The starting design was a 68-residue minibinder modelled against the protein FdhE from Desulfosporosinus, with two strands and two helices resting on a largely helical surface. All structures and outcomes described here were computed by structure prediction, and binding was never measured.

Target sequence: MNKPKRTLNTEEENDIEEAYQTYRLLKREIKVWQEERGAFWSKKLKPEESPPYYPLVNLPGAAILELWARLNRVMEEEVPESVLKDVWQNFKEGRGIQEPWLQSTLQLALSGLAQLARLTVTSQAEDQNFMKEEEERQGIETCCPICGENAVISVLIPPHGKRLLHCIFCGQEWPTMRVGCILCGREEASSQNYLLSKEYPGVELVTCELCGQYFKEFDLRMLSVEDLVWEDVRTLPLNYAGQQWITDHTQ

Starting binder sequence: MKIKSKIIVDIYVPGLKEPPIKEVELILKEFIQKLLEILKKYGDEASDNIKRLAAQTKFFLKMADFRK

Co-folded model of the target and the binder:
């Protein structure tokens, strides 16, 4: 007997829901670590004099390793401390991380400390003045003014769709050009394609013909999103369609 | 403001003749082995998009499998 379509949709939702519940465990552990250790580590953070105030490689490695080990324990992964230290050293020296799982969990560990670091900057500069100063200094910049990392996500905010970049590490948002590639900085609107799927309304994948890369843009005029890092993961099938589109429309 | 045409895409697995599978986990399981082969062959020379896609895919799959 054929199963109803609702059963198929339920099975798909269960897998997404299972992943989301695990993601929430990791985020809860980060929050608990921040509550337990945040005051200690925040006192040791010293910002640079100008953006980026806290390049990720300058964050205290001991704090990163501390949180990273806790995240692996949540996932019941036995990763030796020596392996984590080696991967951290490779990251600091700009070398690639060969194990995709370690790259993803390092991102979470970095986010836990980078969020604390961001708060030390906004607290010192007062929130109102900081945002105005960032708009004046960073109007076309594609890198996070806190972390120094290239943005890979943009959002369009109500009511008129002003484009902000979103840092996947510290959560900082900053304005950028409304049209153009956030990865290479080229503003030629004719060089970008906006790919969308009926499965993911309000989410568009923007390809750039000049640099051959893509990024995702979330229209918050259409969407209510609580966590953009999770939403980026949840919508990964669009990334695969975008990668295939680039392969088909480039040399 | 000049914006290129918006393009509706089907989500599909490369190399398949059929429309893409809509189940997220199945799509990601089909792709991750190919991405790992690319990473093994090219290492740091693989594009940032490929590296990030592999990392996010592995992350999703491990999270989905954790409770199983």
């Amino acid at each position: 007997m054929n199963k109803p379509k609702r059963t198929l949709n339920t099975e798909e939702e269960n897998d997404i829901e299972e992943a989301y519940q695990t993601y929430r465990l990791l985020k809860r552990e980060i929050k608990v670590w921040q509550e337990e250790r945040g005051a200690f580590w925040s006192k040791k953070l010293k910002p640079e004099e100008s953006p980026p105030y806290y390049p990720l490689v300058n964050l205290p490695g001991a704090a990163i390793l501390e949180l990273w080990a806790r995240l692996n324990r949540v996932m019941e992964e036995e990763v030796p401390e020596s392996v984590l230290k080696d991967v951290w050293q490779n990251f600091k020296e700009g070398r690639g991380i060969q194990e995709p799982w370690l790259q993803s969990t390092l991102q979470l560990a970095l986010s836990g400390l980078a969020q604390l670091a961001r708060l030390t900057v906004t607290s010192q500069a007062e929130d109102q003045n900081f945002m105005k100063e960032e708009e004046e200094r960073q109007g076309i910049e594609t890198c996070c003014p806190i972390c120094g990392e290239n943005a890979v996500i943009s959002v369009l905010i109500p009511p008129h769709g002003k484009r902000l970049l979103h840092c996947i590490f510290c959560g900082q948002e900053w304005p950028t050009m409304r049209v153009g590639c956030i990865l290479c900085g080229r503003e030629e609107a004719s060089s970008q394609n906006y790919l969308l799927s009926k499965e993911y309304p309000g989410v568009e994948l923007v390809t750039c013909e000049l640099c051959g890369q893509y990024f995702k843009e979330f229209d918050l005029r259409m969407l209510s999103v609580e966590d953009l890092v999770w939403e980026d993961v949840r919508t990964l099938p669009l990334n695969y369609a975008g990668q295939q589109w680039i392969t088909d429309h480039t040399q | 403001m000049k914006i290129k045409s918006k393009i509706i895409v089907d989500i599909y697995v490369p190399g398949l003749k059929e429309p893409p599978i809509k189940e997220v986990e199945l799509i990601l399981k089909e792709f991750i082995q190919k991405l790992l082969e690319i990473l093994k062959k090219y290492g740091d020379e693989a594009s940032d998009n490929i590296k990030r896609l592999a990392a996010q895919t592995k992350f999703f799959l491990k999270m989905a499998d954790f409770r199983k």

The binder's first strand paired with the target strand at Y194 and L196. Its first helix leaned on target Y240, while its second placed F59, F60 and M63 against a surface that included target A19, Y23, W101 and W230. Each trial altered the parent sequence, meaning the best design up to that point.

In trial 1, I11->V gave stronger predicted binding than the starting design. On the first strand, I11 had touched target S197, Y200 and P237, whereas valine lay against target L195 and W245 in a shifted pose. The smaller side chain may have let the strand settle on this hydrophobic patch. The substitution was carried forward.

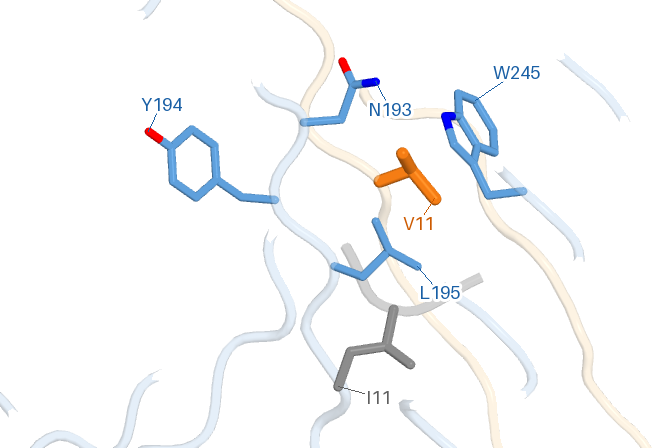
I11->V with the old binder laid onto the new pose, showing the old side chain in gray, the new in orange and target N193, Y194, L195 and W245 in blue. Throughout, dashed lines are the polar contacts of just the one model drawn; a bond that most other predictions lack is treated as absent in the text.

Where F31->E was made, in trial 2, predicted affinity climbed. Glutamate in the first helix rested against target Y240, as phenylalanine had, so the local contact did not explain the gain. Elsewhere, binder V9 reached target L238 and binder K22 hydrogen-bonded to target Q244, which may have contributed. The parent sequence now carried I11->V/F31->E.

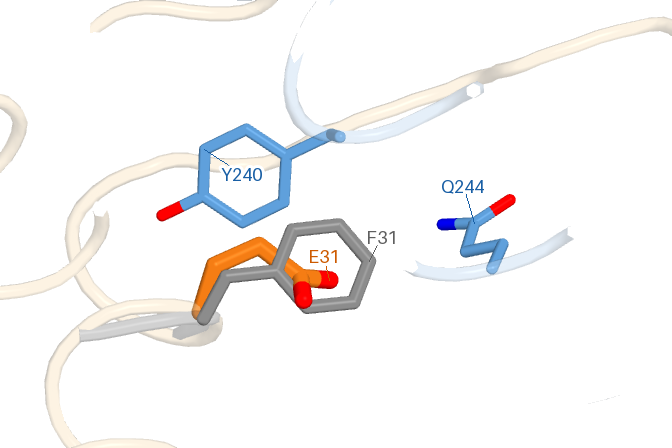
F31->E beside target Y240 and Q244.

With V11->I in trial 3, modelled binding weakened sharply. The restored isoleucine touched the same target residues as valine, L195 and W245, but binder I3, S5 and I7 lost contacts with target D15, E12 and E199, respectively. One extra carbon may have been enough to unsettle the strand. V11 was retained.

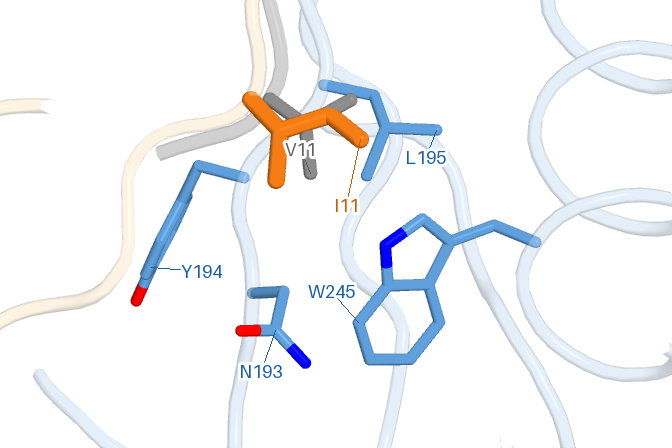
V11->I beside target N193, Y194, L195 and W245.

Given V9->Y/V11->Y in trial 4, predicted binding dropped steeply. The valines had together covered target L195, L238 and W245, but neither tyrosine found a stable partner, and the pose changed. The aromatic rings were probably too bulky for this patch, although their separate effects were not resolved. Neither was kept.

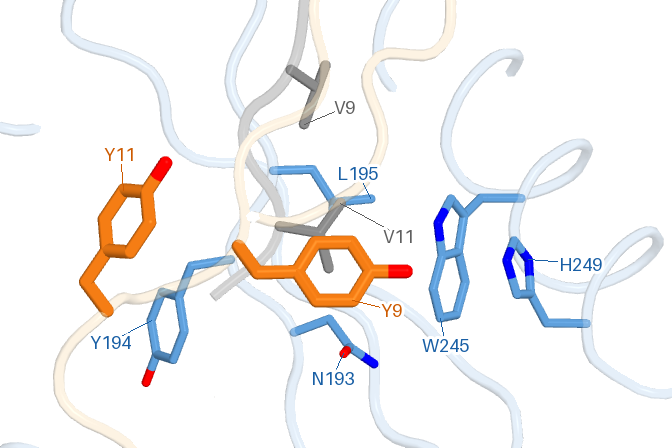
V9->Y/V11->Y near target N193, Y194, L195, W245 and H249, with the old binder laid onto the new pose.

The binder carrying A55->H, in trial 5, roughly matched the parent sequence in predicted binding. In the second helix, alanine had touched target Q103 and made a backbone hydrogen bond to target S104. Histidine kept both, adding contact with target P100 and another hydrogen bond to S104. The site appeared to have room for a larger polar residue without rewarding it, and A55 stayed.

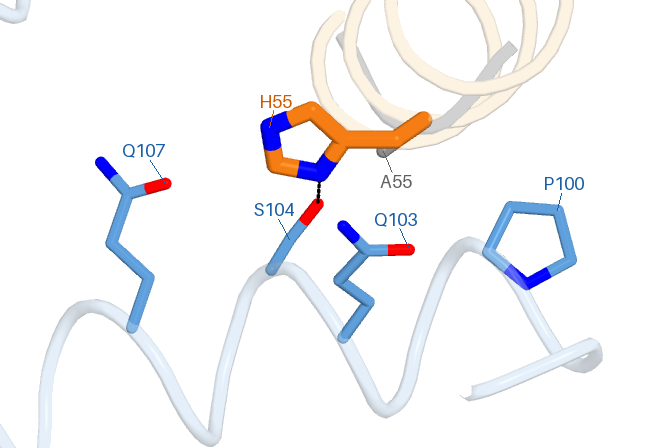
A55->H beside target P100, Q103, S104 and Q107.

In trial 6, V9->E amounted to a large loss for predicted binding. Valine had nestled against target L195 and L238, whereas glutamate held no consistent contact and the binder moved. Burying a carboxylate between leucines would strip it of water without supplying a polar partner, which plausibly displaced the strand. The parent sequence was unchanged.

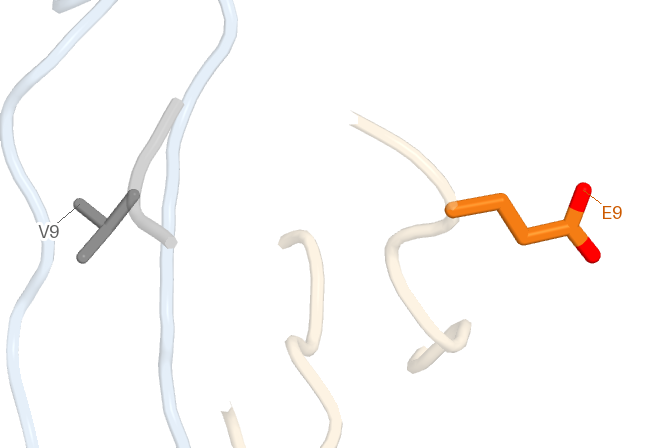
V9->E with the old binder laid onto the new pose and no target residue near enough to draw.

In trial 7, S5->R gave much weaker computed binding than the parent sequence. Serine, early in the first strand, had hydrogen-bonded to target E12 and touched target P237. In a shifted pose, arginine instead formed hydrogen bonds with target S190, N193 and Y194 and a salt bridge with target E209. These apparently did not make up for the original seating, including the packing of binder I7 against target Y200 and P237. S5 was retained.

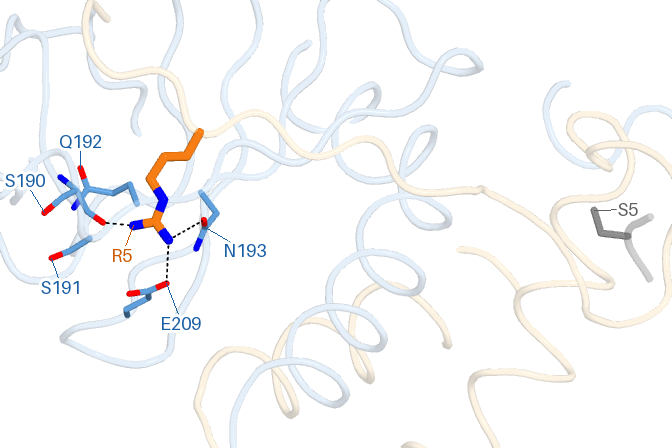
S5->R near target S190, S191, Q192, N193 and E209, with the old binder laid onto the new pose.

Where M63->L was made, in trial 8, predicted affinity fell markedly. Leucine preserved methionine's contacts from the second helix to target A19, T22 and Y23 and added target M75, so local packing offered no explanation. The pose shifted, however, and binder I3, S5 and I7 lost interactions. The substitution was not adopted.

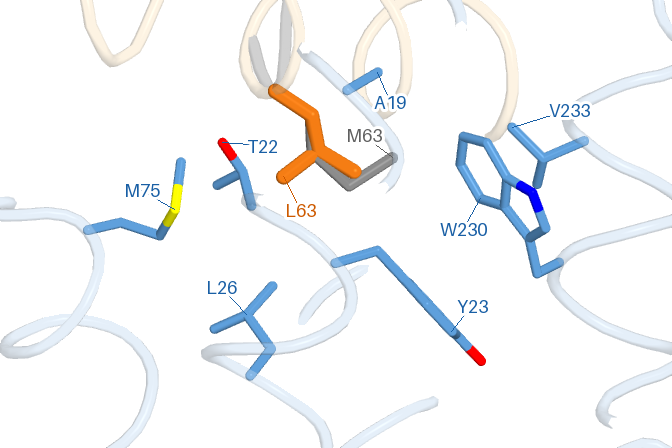
M63->L among target A19, T22, Y23, L26, M75, W230 and V233.

With Y12->K in trial 9, modelled binding weakened greatly. Lysine maintained the first strand's backbone pairing with target Y194 and its contact with target L196, but binder V9 parted from target L238 and binder P14 from target Q192. Tyrosine favors strand geometry and offers a broad flat face, so it may have steadied this segment better than flexible lysine. Y12 stayed.

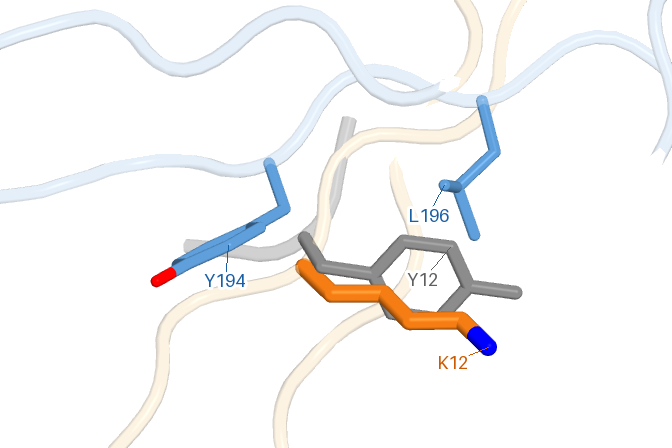
Y12->K beside target Y194 and L196.

Given L28->V in trial 10, computed binding dropped substantially. Leucine in the first helix had reached target Y240, while valine made no lasting contact with the target. Valine is shorter and less suited to a helix, and either property could have loosened the packing against that aromatic ring. L28 was retained.

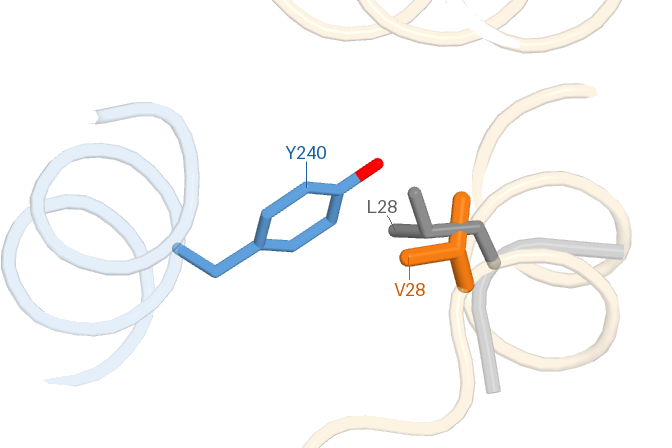
L28->V near target Y240.

The binder carrying L53->W, in trial 11, fell far short of the parent sequence in predicted binding. Tryptophan in the second helix kept leucine's contacts with target N239, Y240 and Q243 and extended to target Y214. Meanwhile, binder I7 and V9 both lost target L238. The large ring may have been accommodated at the expense of strand packing, and it was not carried forward.

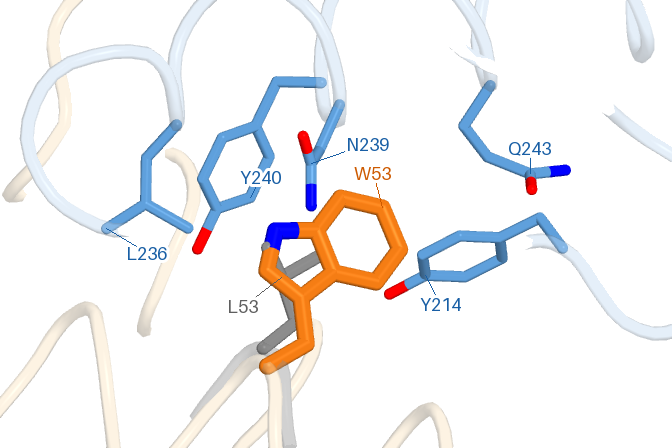
L53->W among target Y214, L236, N239, Y240 and Q243.

In trial 12, K6->R/D10->N was essentially neutral for predicted binding. Both positions lay on the first strand. Arginine, like lysine, only grazed target E199, and asparagine preserved aspartate's backbone pairing with target L196. Neither side chain seemed to bear much of the interface, though they were tested only together. The parent sequence stood.

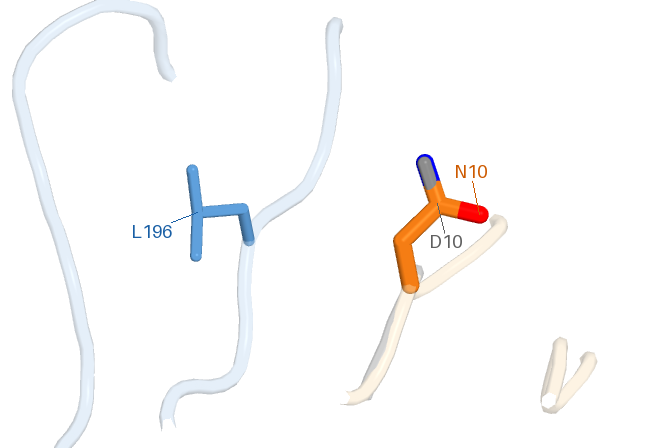
D10->N beside target L196.

In trial 13, I3->K gave far weaker predicted binding than the parent sequence. Isoleucine in the N-terminal loop had rested against target D15, but lysine formed no persistent contact despite its complementary charge. The binder rearranged, with K22 of its second strand pairing with target Y194 and its S5 and I7 losing contacts. Isoleucine may therefore have helped hold the first strand in place, and it was kept.

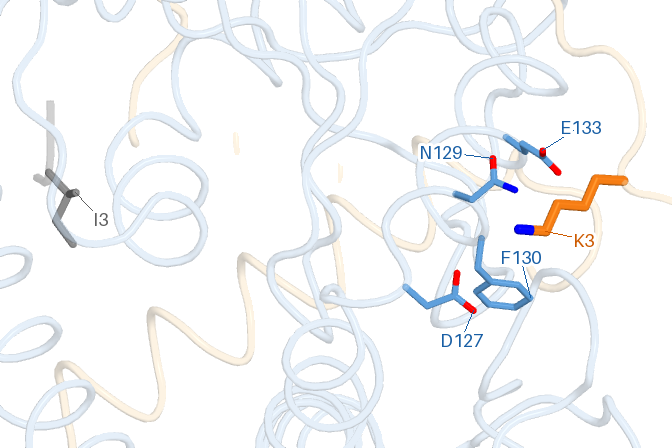
I3->K near target D127, N129, F130 and E133, with the old binder laid onto the new pose.

Where V9->A was made, in trial 14, modelled affinity declined sharply. Alanine only skimmed target L195 and L196 in an altered pose, giving up valine's packing against target L195 and L238. Together with the glutamate and tyrosine variants, this suggested a need for a nonpolar side chain of intermediate size. V9 remained.

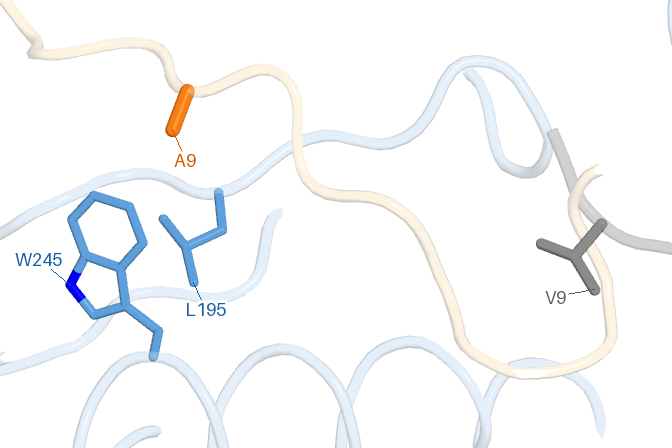
V9->A near target L195 and W245, with the old binder laid onto the new pose.

With P20->I/F60->M in trial 15, predicted binding improved. On the second strand, isoleucine touched target W245, as proline had. In the second helix, methionine kept phenylalanine's contact with target V233 but exchanged target I16 and A19 for W230. Isoleucine suits a strand better than proline, and flexible methionine may have fitted more easily, but neither could be credited alone. Both entered the parent sequence.

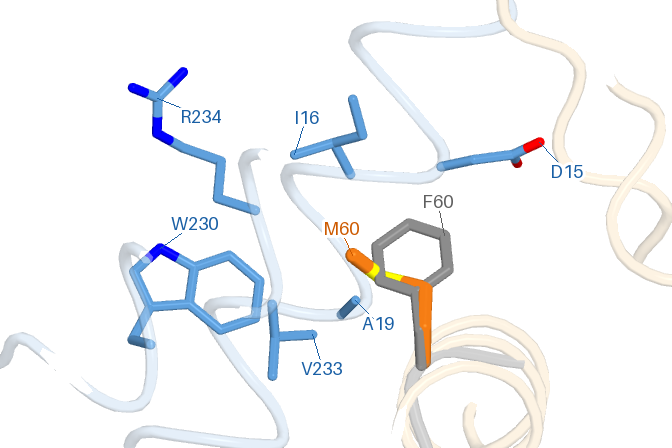
F60->M among target D15, I16, A19, W230, V233 and R234.

Given Q56->D in trial 16, computed binding stayed about level. Glutamine in the second helix had hydrogen-bonded to target D232 and N239. Aspartate lost those bonds and brought a negative charge near D232, while still touching target L236. The contacts did not explain why this was tolerated. Q56 was retained.

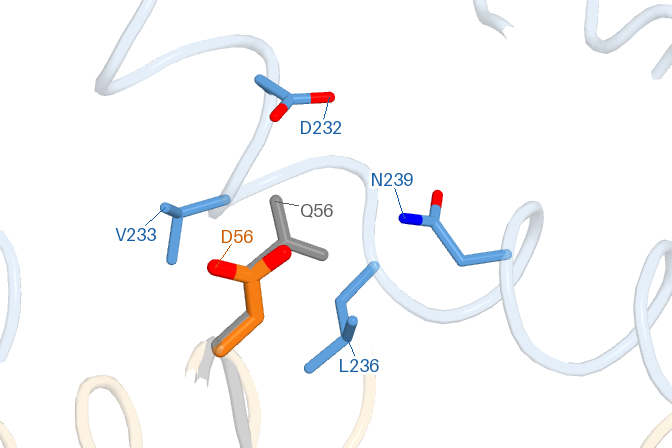
Q56->D beside target D232, V233, L236 and N239.

The binder carrying M63->L, in trial 17, approximately matched the parent sequence in predicted binding. Leucine again kept target A19, T22 and Y23, here trading target W230 for M75, and this time the pose held. The contrast with trial 8 suggested that tolerance of leucine depended on the background, which now included P20->I/F60->M. Position 60 lay about one helical turn away, making it a plausible influence. M63 stayed.

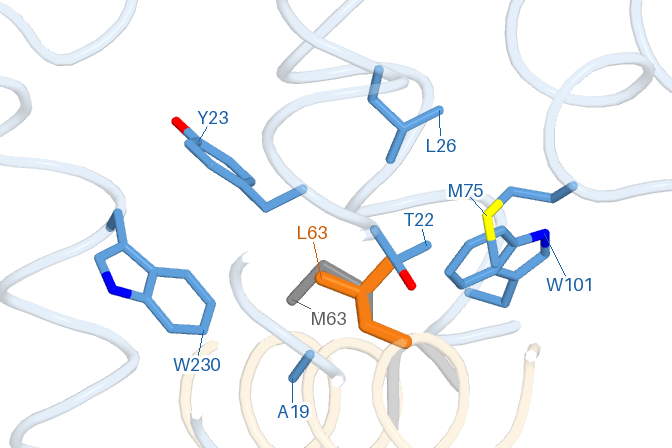
M63->L among target A19, T22, Y23, L26, M75, W101 and W230.

The best design overall came from trial 15 and carried I11->V/P20->I/F31->E/F60->M. It was predicted to bind far better than the starting design, and its interface was modelled with confidence.

Final binder sequence: MKIKSKIIVDVYVPGLKEPIIKEVELILKEEIQKLLEILKKYGDEASDNIKRLAAQTKFMLKMADFRK

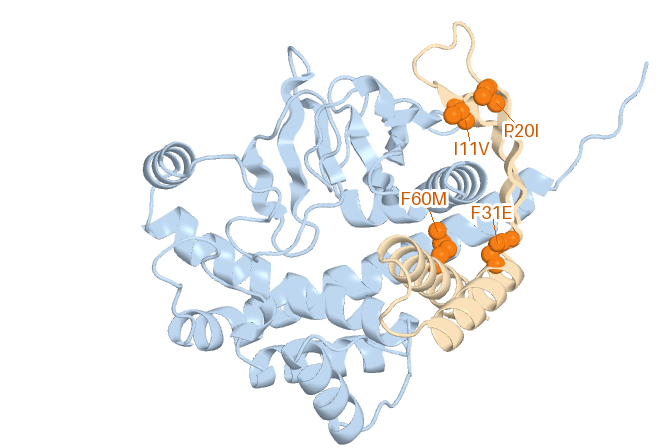
The whole final complex, with the target in pale blue, the binder in pale orange and the side chains that differ from the start as orange spheres.

Against FdhE, the predictions favored a binder strand paired with target Y194 and L196, presenting compact hydrophobic side chains to target L195, L238 and W245. Valine served best among the residues tried at binder positions 9 and 11, supported by nonpolar I3, small polar S5 and aromatic Y12. Around target Y240, they favored leucine at binder positions 28 and 53, and glutamate over phenylalanine at 31. Binder I20 and M60, against target W245 and W230, were favored as a pair. Binder F59 and M63 provided hydrophobic cover around target Y23, though F59 was never varied.

Binder positions 6, 10, 55 and 56 accepted the polar replacements tried, with no clear predicted gain. The predictions disfavored charge or truncation at binder position 9, added bulk at the 9 and 11 pair or at 53, shortening at 28, and positive charge at 3, 5 or 12, while leucine at 63 was tolerated only alongside I20 and M60. Every large predicted loss came with lost contacts along the binder's first strand, so the models appeared to favor keeping that strand seated over adding contacts elsewhere.